The target is SoxR, a redox-sensitive transcriptional activator from Actinomycetota.

Target sequence: MASLLTIGEVSERSGVAPSALRFYESRGLISSVRTTGNQRRFRRDVLRRVAIIQAANQVGLSLQEIGGCLAVLPVGRMARAADWVEVAERLRPLVDRRLADIEELRRELGGASPGGGVAQR

Starting 85-residue minibinder: MSAVESFLEAMRKFRSGGDASLQEVLEKFKKVKDEEFDEGDVGKFSEENPAAAELLEIFLRAFKKLGDDVDENDANFLIILFGRR

Structure prediction before any mutation:
């Protein structure tokens, strides 16, 4: 039997509170299985999912955007290398947009406007 | 050169189409999980692309929490996100 983690173990390893992990599950960002005693268990690759969710959310992506990228991951089996490549490829344009937004804000705060084509300004 | 700095250098070379192989990037990344890093290590990368460095640091710290679960897929993930900056 592959190593399965309790919600407490995922919380301890990831630093994410159990309530936030339940919220992620309710949004389909992570998936669990239930034991005979109706206890949540998570496949080990959930740790990588949570790491990606935390990082992507911290850089400013919404959970809805992140969920769209993670939706390519399998249900009921461990993800493979190609699955993680697909997640990264779906995340890349969103991360690129965040980078562009941050650079624009830095230019505005630094007093130099990049300028061209900003009609509403 | 610190483990983080070595990893960032390998990524930059790979990003530019240079001579760094994916295997080299993976080996440098595995050393990052074993060592602590600080703002100075990421700061050298940030001189060229400060927004990318900031976001990369966030992902590096999140993936470092994987501990022994860190593997070549994590390095490749970061290369896809940041390697063509």
């Amino acid at each position: 039997m592959a190593s399965l983690l309790t919600i407490g173990e995922v919380s301890e390893r990831s630093g994410v509170a159990p309530s936030a992990l339940r919220f992620y599950e309710s949004r389909g960002l992570i998936s669990s299985v239930r034991t005979t005693g109706n206890q949540r268990r998570f496949r080990r690759d959930v740790l990588r999912r949570v790491a990606i969710i935390q990082a992507a959310n911290q850089v400013g992506l919404s959970l809805q955007e992140i969920g769209g990228c993670l939706a390519v991951l399998p249900v009921g089996r461990m993800a493979r290398a190609a699955d993680w490549v697909e997640v990264a490829e779906r995340l890349r344009p969103l991360v690129d947009r965040r980078l562009a937004d941050i650079e624009e804000l830095r230019r505005e705060l630094g007093g130099a406007s990049p300028g061209g084509g900003v009609a509403q300004r | 050169m610190s483990a983080v700095e070595s990893f960032l250098e390998a990524m930059r070379k790979f990003r530019s189409g240079g001579d760094a192989s994916l295997q080299e990037v993976l080996e440098k990344f595995k050393k990052v999980k074993d060592e602590e890093f600080d703002e100075g290590d990421v700061g050298k990368f940030s001189e060229e692309n400060p927004a990318a460095a900031e976001l990369l640091e966030i992902f590096l710290r999140a993936f470092k929490k994987l501990g022994d679960d860190v593997d070549e897929n994590d390095a490749n993930f970061l290369i896809i996100l940041f390697g063509r900056r």

The site is helical. Its hydrophobic center includes target I52, A55, V59, L91 and L99, and its rim carries R13, R44, R48, D96 and R106. The binder meets it mainly through helices 4 and 5 and their adjoining loops.

All structures and binding outcomes here are computed, not measured in the lab. Each mutant carries several binder substitutions and is compared with the reference, the best design up to that point.

## Mutant 1

The substitutions are L to Y at position 55, I to F at 58 and D to S at 74. In silico, affinity is on par with the reference, which is retained. Binder Y55 keeps the leucine's contacts and adds a hydrogen bond to the backbone of target V59. Binder F58 loses target A55, while S74 gives up a salt bridge to target R48. Gains and losses may cancel.

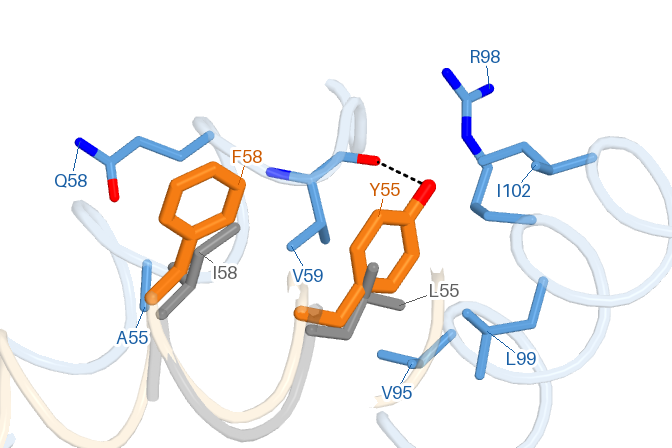
L to Y at 55 and I to F at 58 near target Q58, V59 and L99, with old side chains gray, new ones orange and target residues blue. Throughout, dashed lines are the polar contacts of just the one model drawn; the text counts only contacts that most of the models share.

## Mutant 2

This mutant combines P to A at position 50, N to G at 76, I to L at 80 and F to V at 82. The set is predicted to hurt binding and is dropped. Binder A50 only grazes target R106, V82 cannot reach target V95, and L80 trades target E89 for a backbone hydrogen bond to R92. Shorter side chains probably leave this edge less well filled.

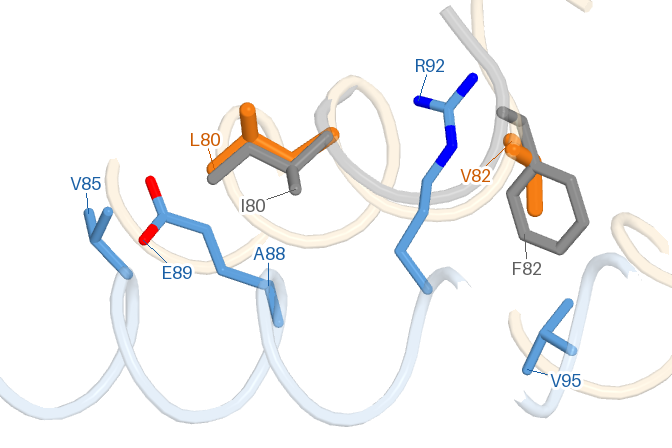
I to L at 80 and F to V at 82, with target V85, A88, R92 and V95.

## Mutant 3

With E to R at position 54, A to D at 62 and F to Y at 77, the complex is predicted to form far less readily, so the reference stands. Binder R54 replaces a salt bridge to target R106 with a like charge. Binder Y77 loses target V87 and brings a hydroxyl among the nonpolar I52, A88 and L91. Either could outweigh the new hydrogen bond from binder D62 to the backbone of target A55.

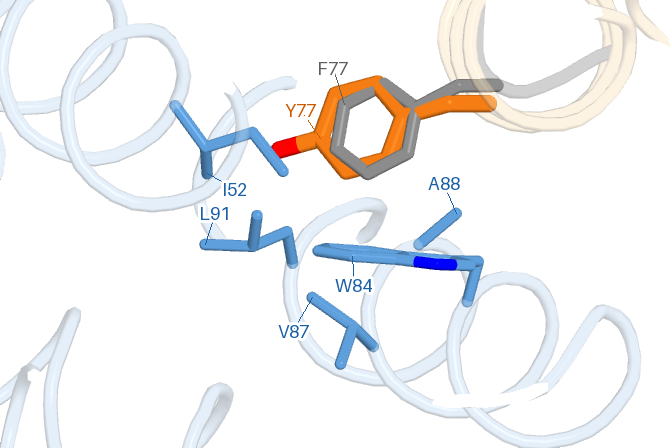
F to Y at 77, with target I52, V87, A88 and L91.

## Mutant 4

Introducing R to A at position 15, D to S at 41 and A to E at 62 improves the modelled grip on the target. This becomes the reference. Binder A62 touched only target A51, whereas the longer E62 also lies along Q54 and A55 and hydrogen-bonds to Q58. Binder N73 also gains target W84. Positions 15 and 41 make no lasting contact, so the glutamate is the likeliest contributor, although it is not tested alone.

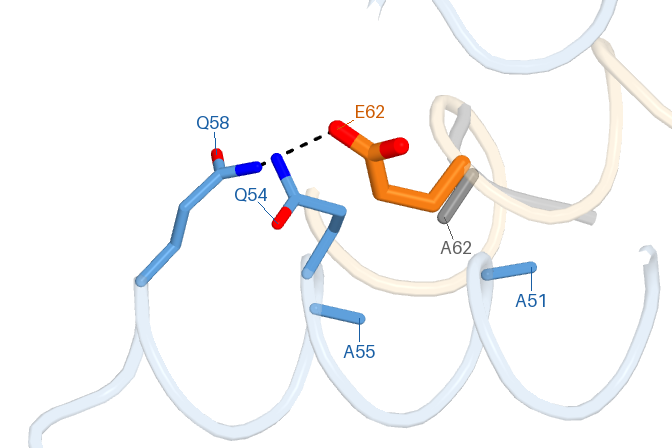
A to E at 62, with target A51, Q54, A55 and Q58.

## Mutant 5

The substitutions are L to D at position 55, I to W at 58 and L to D at 81. Computed affinity falls far below that of the reference, which is kept, and no reliable complex emerges. The binder's leucines had covered target V59, L99 and I102 (from position 55) and A88, L91 and R92 (from 81). Burying carboxylates against these largely nonpolar patches would probably cost hydration with little in return.

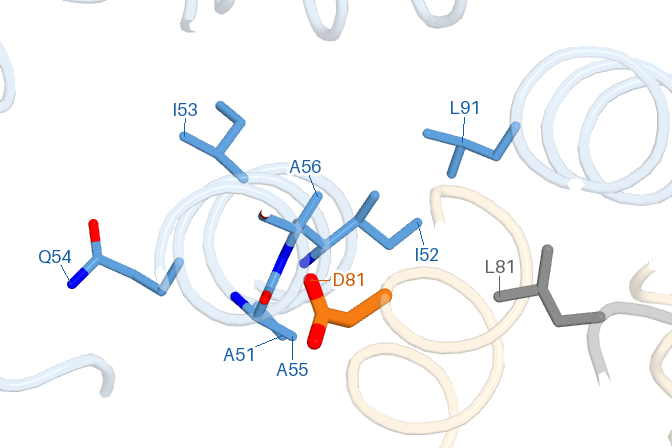
L to D at 81, overlaid on the earlier pose, with target I52, A55 and L91.

## Mutant 6

Here E to W at position 54 accompanies F to T at 59 and L to E at 81. The combination is predicted to hurt binding severely and is discarded. The binder's placement is uncertain, but the old contacts suggest causes. Tryptophan cannot form the salt bridge to target R106, threonine is small for covering target A55, A56 and V59, and glutamate puts a charge beside target L91.

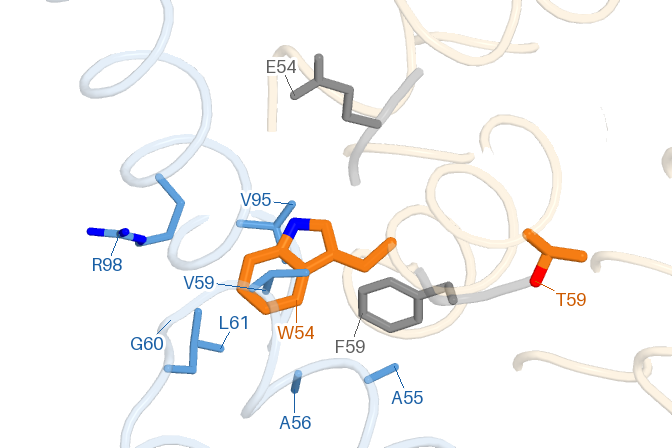
E to W at 54 and F to T at 59, overlaid on the earlier pose, with target A55, A56 and V59.

## Mutant 7

With G to A at position 40, V to F at 42, V to I at 70 and N to D at 73, the complex is predicted to form more readily. All four carry into the new reference. Binder D73 keeps its contacts with target A81 and W84 and adds a salt bridge to R48, while binder F59 gains target L91. The added charge plausibly suits this basic rim. The other substituted residues make no persistent target contact but could act through the fold.

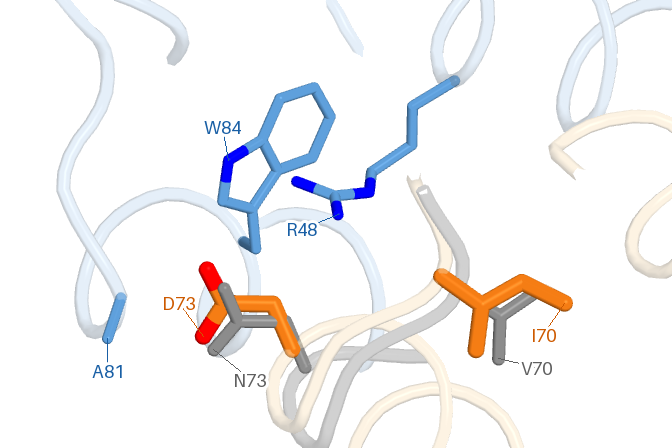
N to D at 73 and V to I at 70, with target R48, A81 and W84.

## Mutant 8

Introducing L to N at position 55, I to R at 58, F to Q at 59 and D to E at 74 greatly loosens the predicted grip. The reference is unchanged. No dependable binding mode is found. Binder L55, I58 and F59 had surrounded target V59, so making them all polar probably matters more than lengthening the acid that faces target R48.

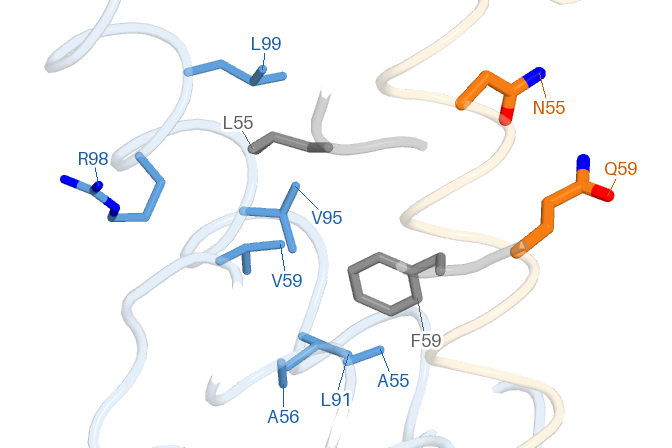
F to Q at 59 and L to N at 55, overlaid on the earlier pose, with target A55, V59 and L99.

## Mutant 9

The substitutions are Q to E at position 23, L to P at 55 and A to V at 75. In silico, affinity improves, and this mutant becomes the reference. Binder P55 keeps target V59 and L99 but loses I102, while binder A52 picks up target L99. The salt bridges from binder E54 to target R106 and binder D73 to target R48 disappear, as does the packing of binder F82 against target V95. With positions 23 and 75 off the interface, the contacts do not explain the gain.

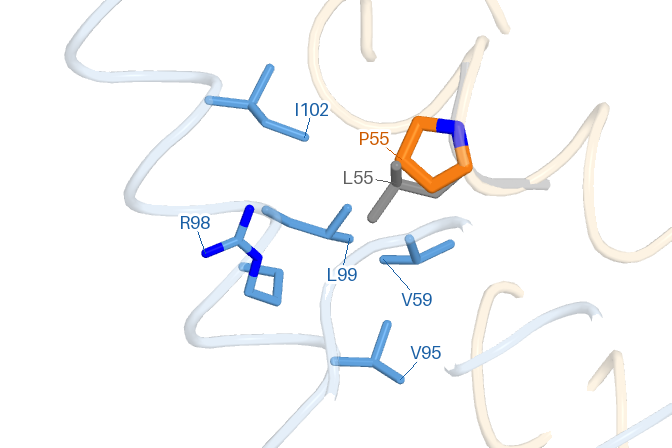
L to P at 55, with target V59, L99 and I102.

## Mutant 10

This mutant combines A to F at position 52, L to I at 81 and F to L at 82. It is predicted to hurt binding greatly and is set aside. Binder F52 loses the alanine's contact with target L99, and neighboring P50 and A51 separate from target R106, I102 and E103. The bulky ring may displace this end of helix 4. Binder I81 also exchanges target R92 for A88, and L82 stays clear of the target.

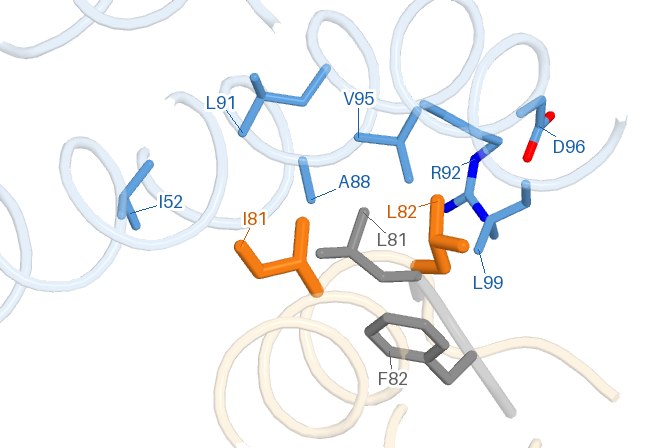
L to I at 81 and F to L at 82, with target A88, L91, R92 and V95.

## Mutant 11

With F to E at position 59, E to I at 62, D to R at 69 and R to K at 85, the modelled complex forms far less readily. The reference stays. Without a trustworthy structure, causes can only be inferred. Binder E59 would charge the hydrophobic center, I62 cannot hydrogen-bond to target Q58 through its side chain, and R69 would repel target R13 and R44, the aspartate's former partners.

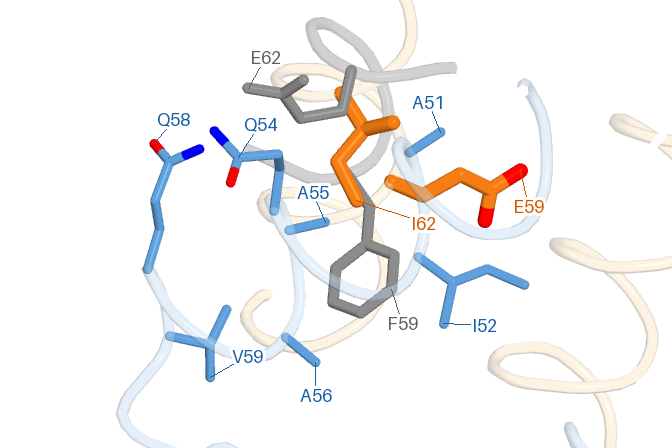
E to I at 62 and F to E at 59, overlaid on the earlier pose, with target A55, Q58 and V59.

## Mutant 12

Introducing P to K at position 50, A to I at 51 and D to W at 71 loosens the predicted grip, and none is kept. Binder K50 and I51 lose target R106, I102 and E103, perhaps through charge repulsion and crowding. Binder W71 only brushes target R48, with which the aspartate formed a salt bridge. New contacts from binder F59 and F82 to target V95 apparently fail to compensate.

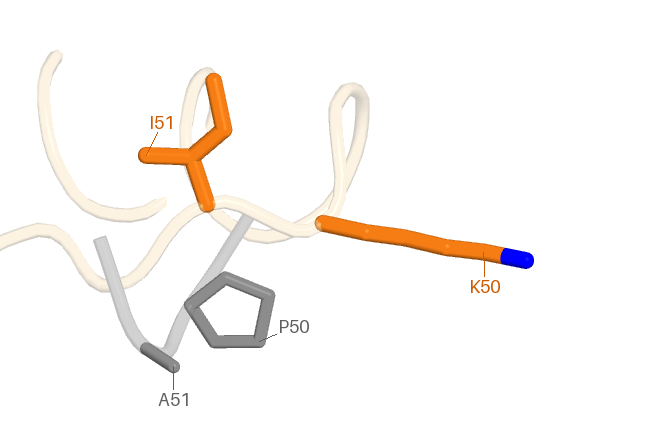
A to I at 51 and P to K at 50, with the old binder overlaid on the new pose and no target residue near enough to draw.

## Mutant 13

The substitutions are K to D at position 65, D to Y at 69 and I to R at 80. Computed affinity declines sharply, leaving the reference in place and the docking unresolved. Binder K65 had donated a hydrogen bond to the backbone of target S14, which a carboxylate cannot do. Binder Y69 lacks the charge to pair with target R13 and R44, and R80 may suit target V85 and A88 poorly.

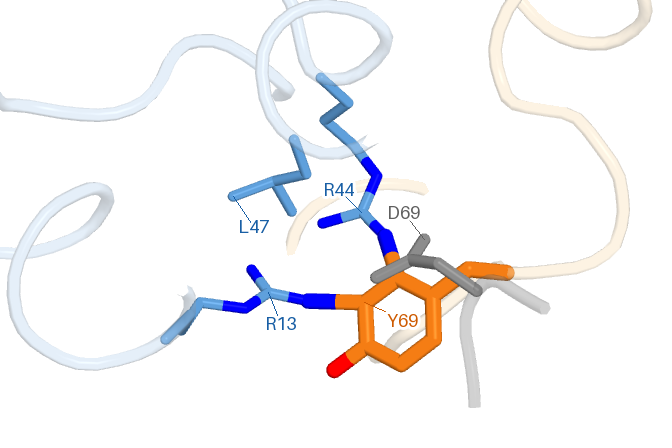
D to Y at 69, with target R13, R44 and L47.

## Mutant 14

Here P to Q at position 50 accompanies I to Y at 58 and F to L at 59. The set is predicted to hurt binding badly and is not retained. Binder Y58 keeps only target Q58 and binder L59 only target A55, so both leave target V59. Binder Q50, A51 and A52 also lose most of their hold on target R106, I102 and L99. Thinner packing along helix 4 is the likely cause.

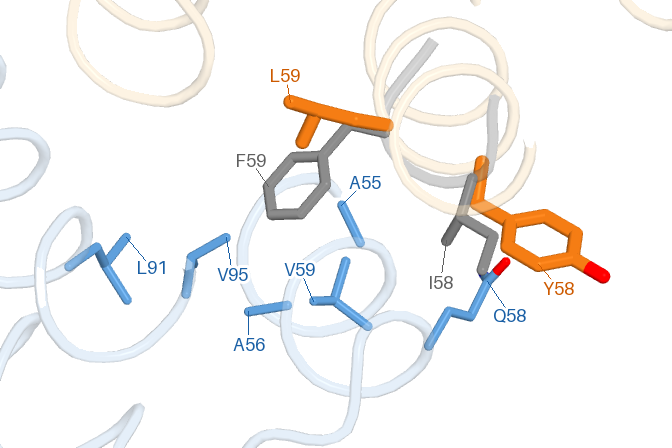
F to L at 59 and I to Y at 58, with target A55, A56, Q58 and V59.

## Mutant 15

With A to G at position 51, E to T at 62, D to K at 69 and L to P at 81, the complex is predicted to form far less readily. The reference holds. No convincing arrangement is obtained. Binder K69 again reverses the charge facing target R13 and R44, and T62 is probably too short for target Q58. Glycine and proline may weaken the helices while reducing contact with target I102 and L91, respectively.

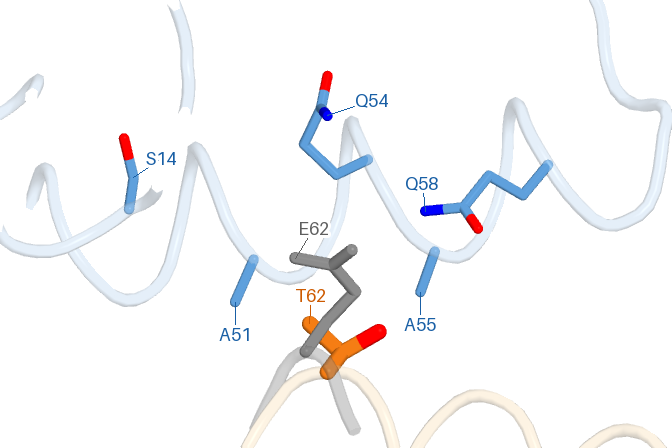
E to T at 62, overlaid on the earlier pose, with target A51, Q54, A55 and Q58.

## Mutant 16

Introducing P to A at position 50, E to D at 62, L to Y at 66 and F to Y at 77 markedly loosens the modelled grip, so the reference remains. The binding geometry is unreliable. Binder Y66 may crowd the space where leucine met target R13 and L47. D62 and Y77 also occur together in mutant 3, with a similarly large predicted loss, so their effects cannot be separated.

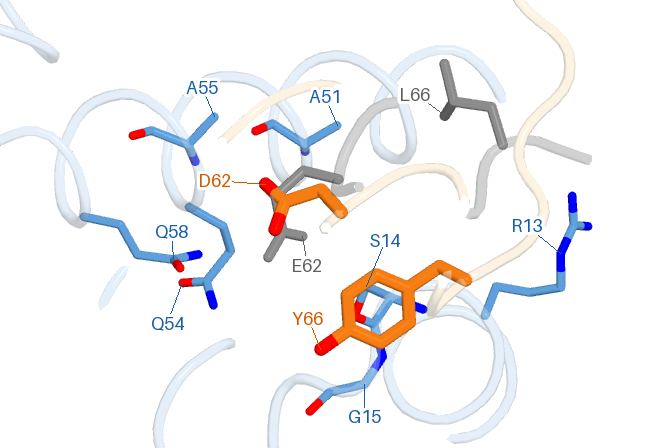
E to D at 62 and L to Y at 66, overlaid on the earlier pose, with target R13, S14, A51 and Q58.

## Mutant 17

The substitutions are P to I at position 55, E to A at 62, D to N at 73 and I to A at 80. In silico, affinity matches the reference, which is kept. Binder I55 adds target V95, R98 and I102, and binder E54 regains its salt bridge to target R106. Binder N73 hydrogen-bonds to the backbone of target A81. These gains may offset A62 losing target Q54, A55 and Q58, and A80 losing target A88 and E89. Neither E62 nor D73 appears indispensable.

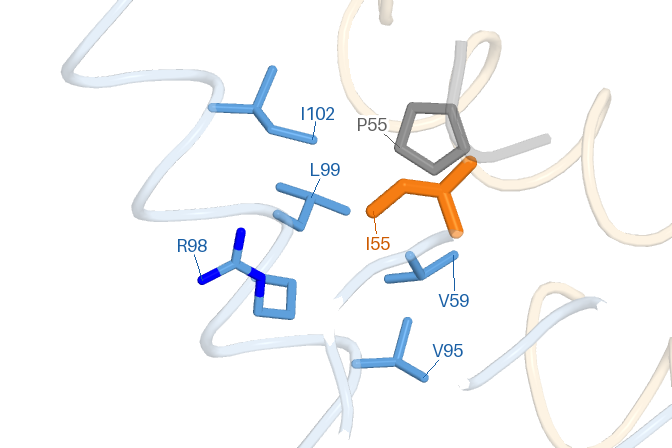
P to I at 55, with target V59, V95, L99 and I102.

## Mutant 18

This mutant combines I to M at position 58, F to Y at 63 and D to H at 74. It is predicted to hurt binding severely and is dropped. The binder has no well-defined position. Its Y63 would bring a hydroxyl against target A51 and I52, and M58 might fit target V59 less snugly. Binder H74 removes the acid paired with target R48, but that alone seems insufficient, since mutant 1 tolerates serine there.

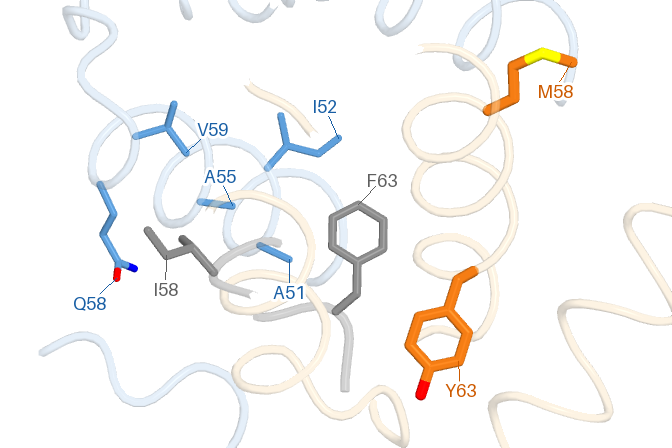
I to M at 58 and F to Y at 63, overlaid on the earlier pose, with target A51, I52, A55 and V59.

## The final design and its interface

Mutant 9 is the best design, carrying the substitutions of mutants 4, 7 and 9. Its interface is modelled with confidence, and its predicted binding is far better than that of the starting design.

Final sequence: MSAVESFLEAMRKFASGGDASLEEVLEKFKKVKDEEFDEASFGKFSEENPAAAEPLEIFLREFKKLGDDIDEDDVNFLIILFGRR

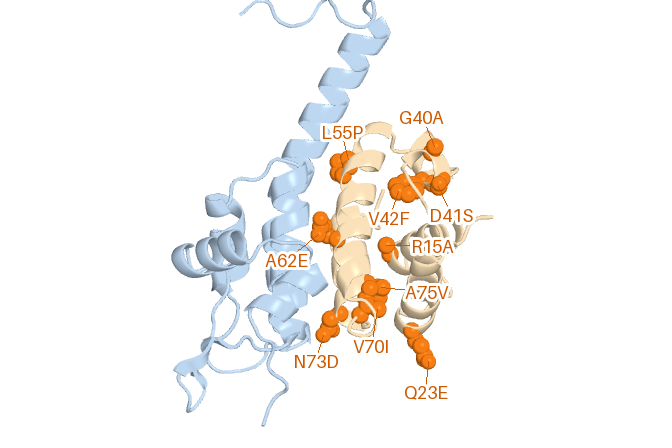
The final complex, with the target pale blue, the binder pale orange and side chains that differ from the start as orange spheres.

Because substitutions always come in groups, preferences at single positions are inferences. The predictions favor a hydrophobic center, with binder I58 and F59 around target A55 and V59, F63 and F77 against target I52, and L81 against target L91. Binder L66 extends this surface to target L47. Position 55 accepts leucine, proline, isoleucine or tyrosine, and the compact P50, A51 and A52 suit the target surface from L99 to R106.

At the rim, the predictions favor complementary polar groups. Binder D69 pairs with target R13 and R44, and D71 and D74 with target R48, although D74 can be spared. Binder R85 pairs with target D96 and K65 bonds to the backbone of target S14. Glutamate at 62 usefully reaches target Q58, though alanine also serves.

The changes to avoid are those that accompany predicted losses: charged or small polar residues at binder positions 55, 58, 59 and 81, tyrosine at 63 or 77, bulk at 51 or 52, and removal or reversal of the negative charge at 69.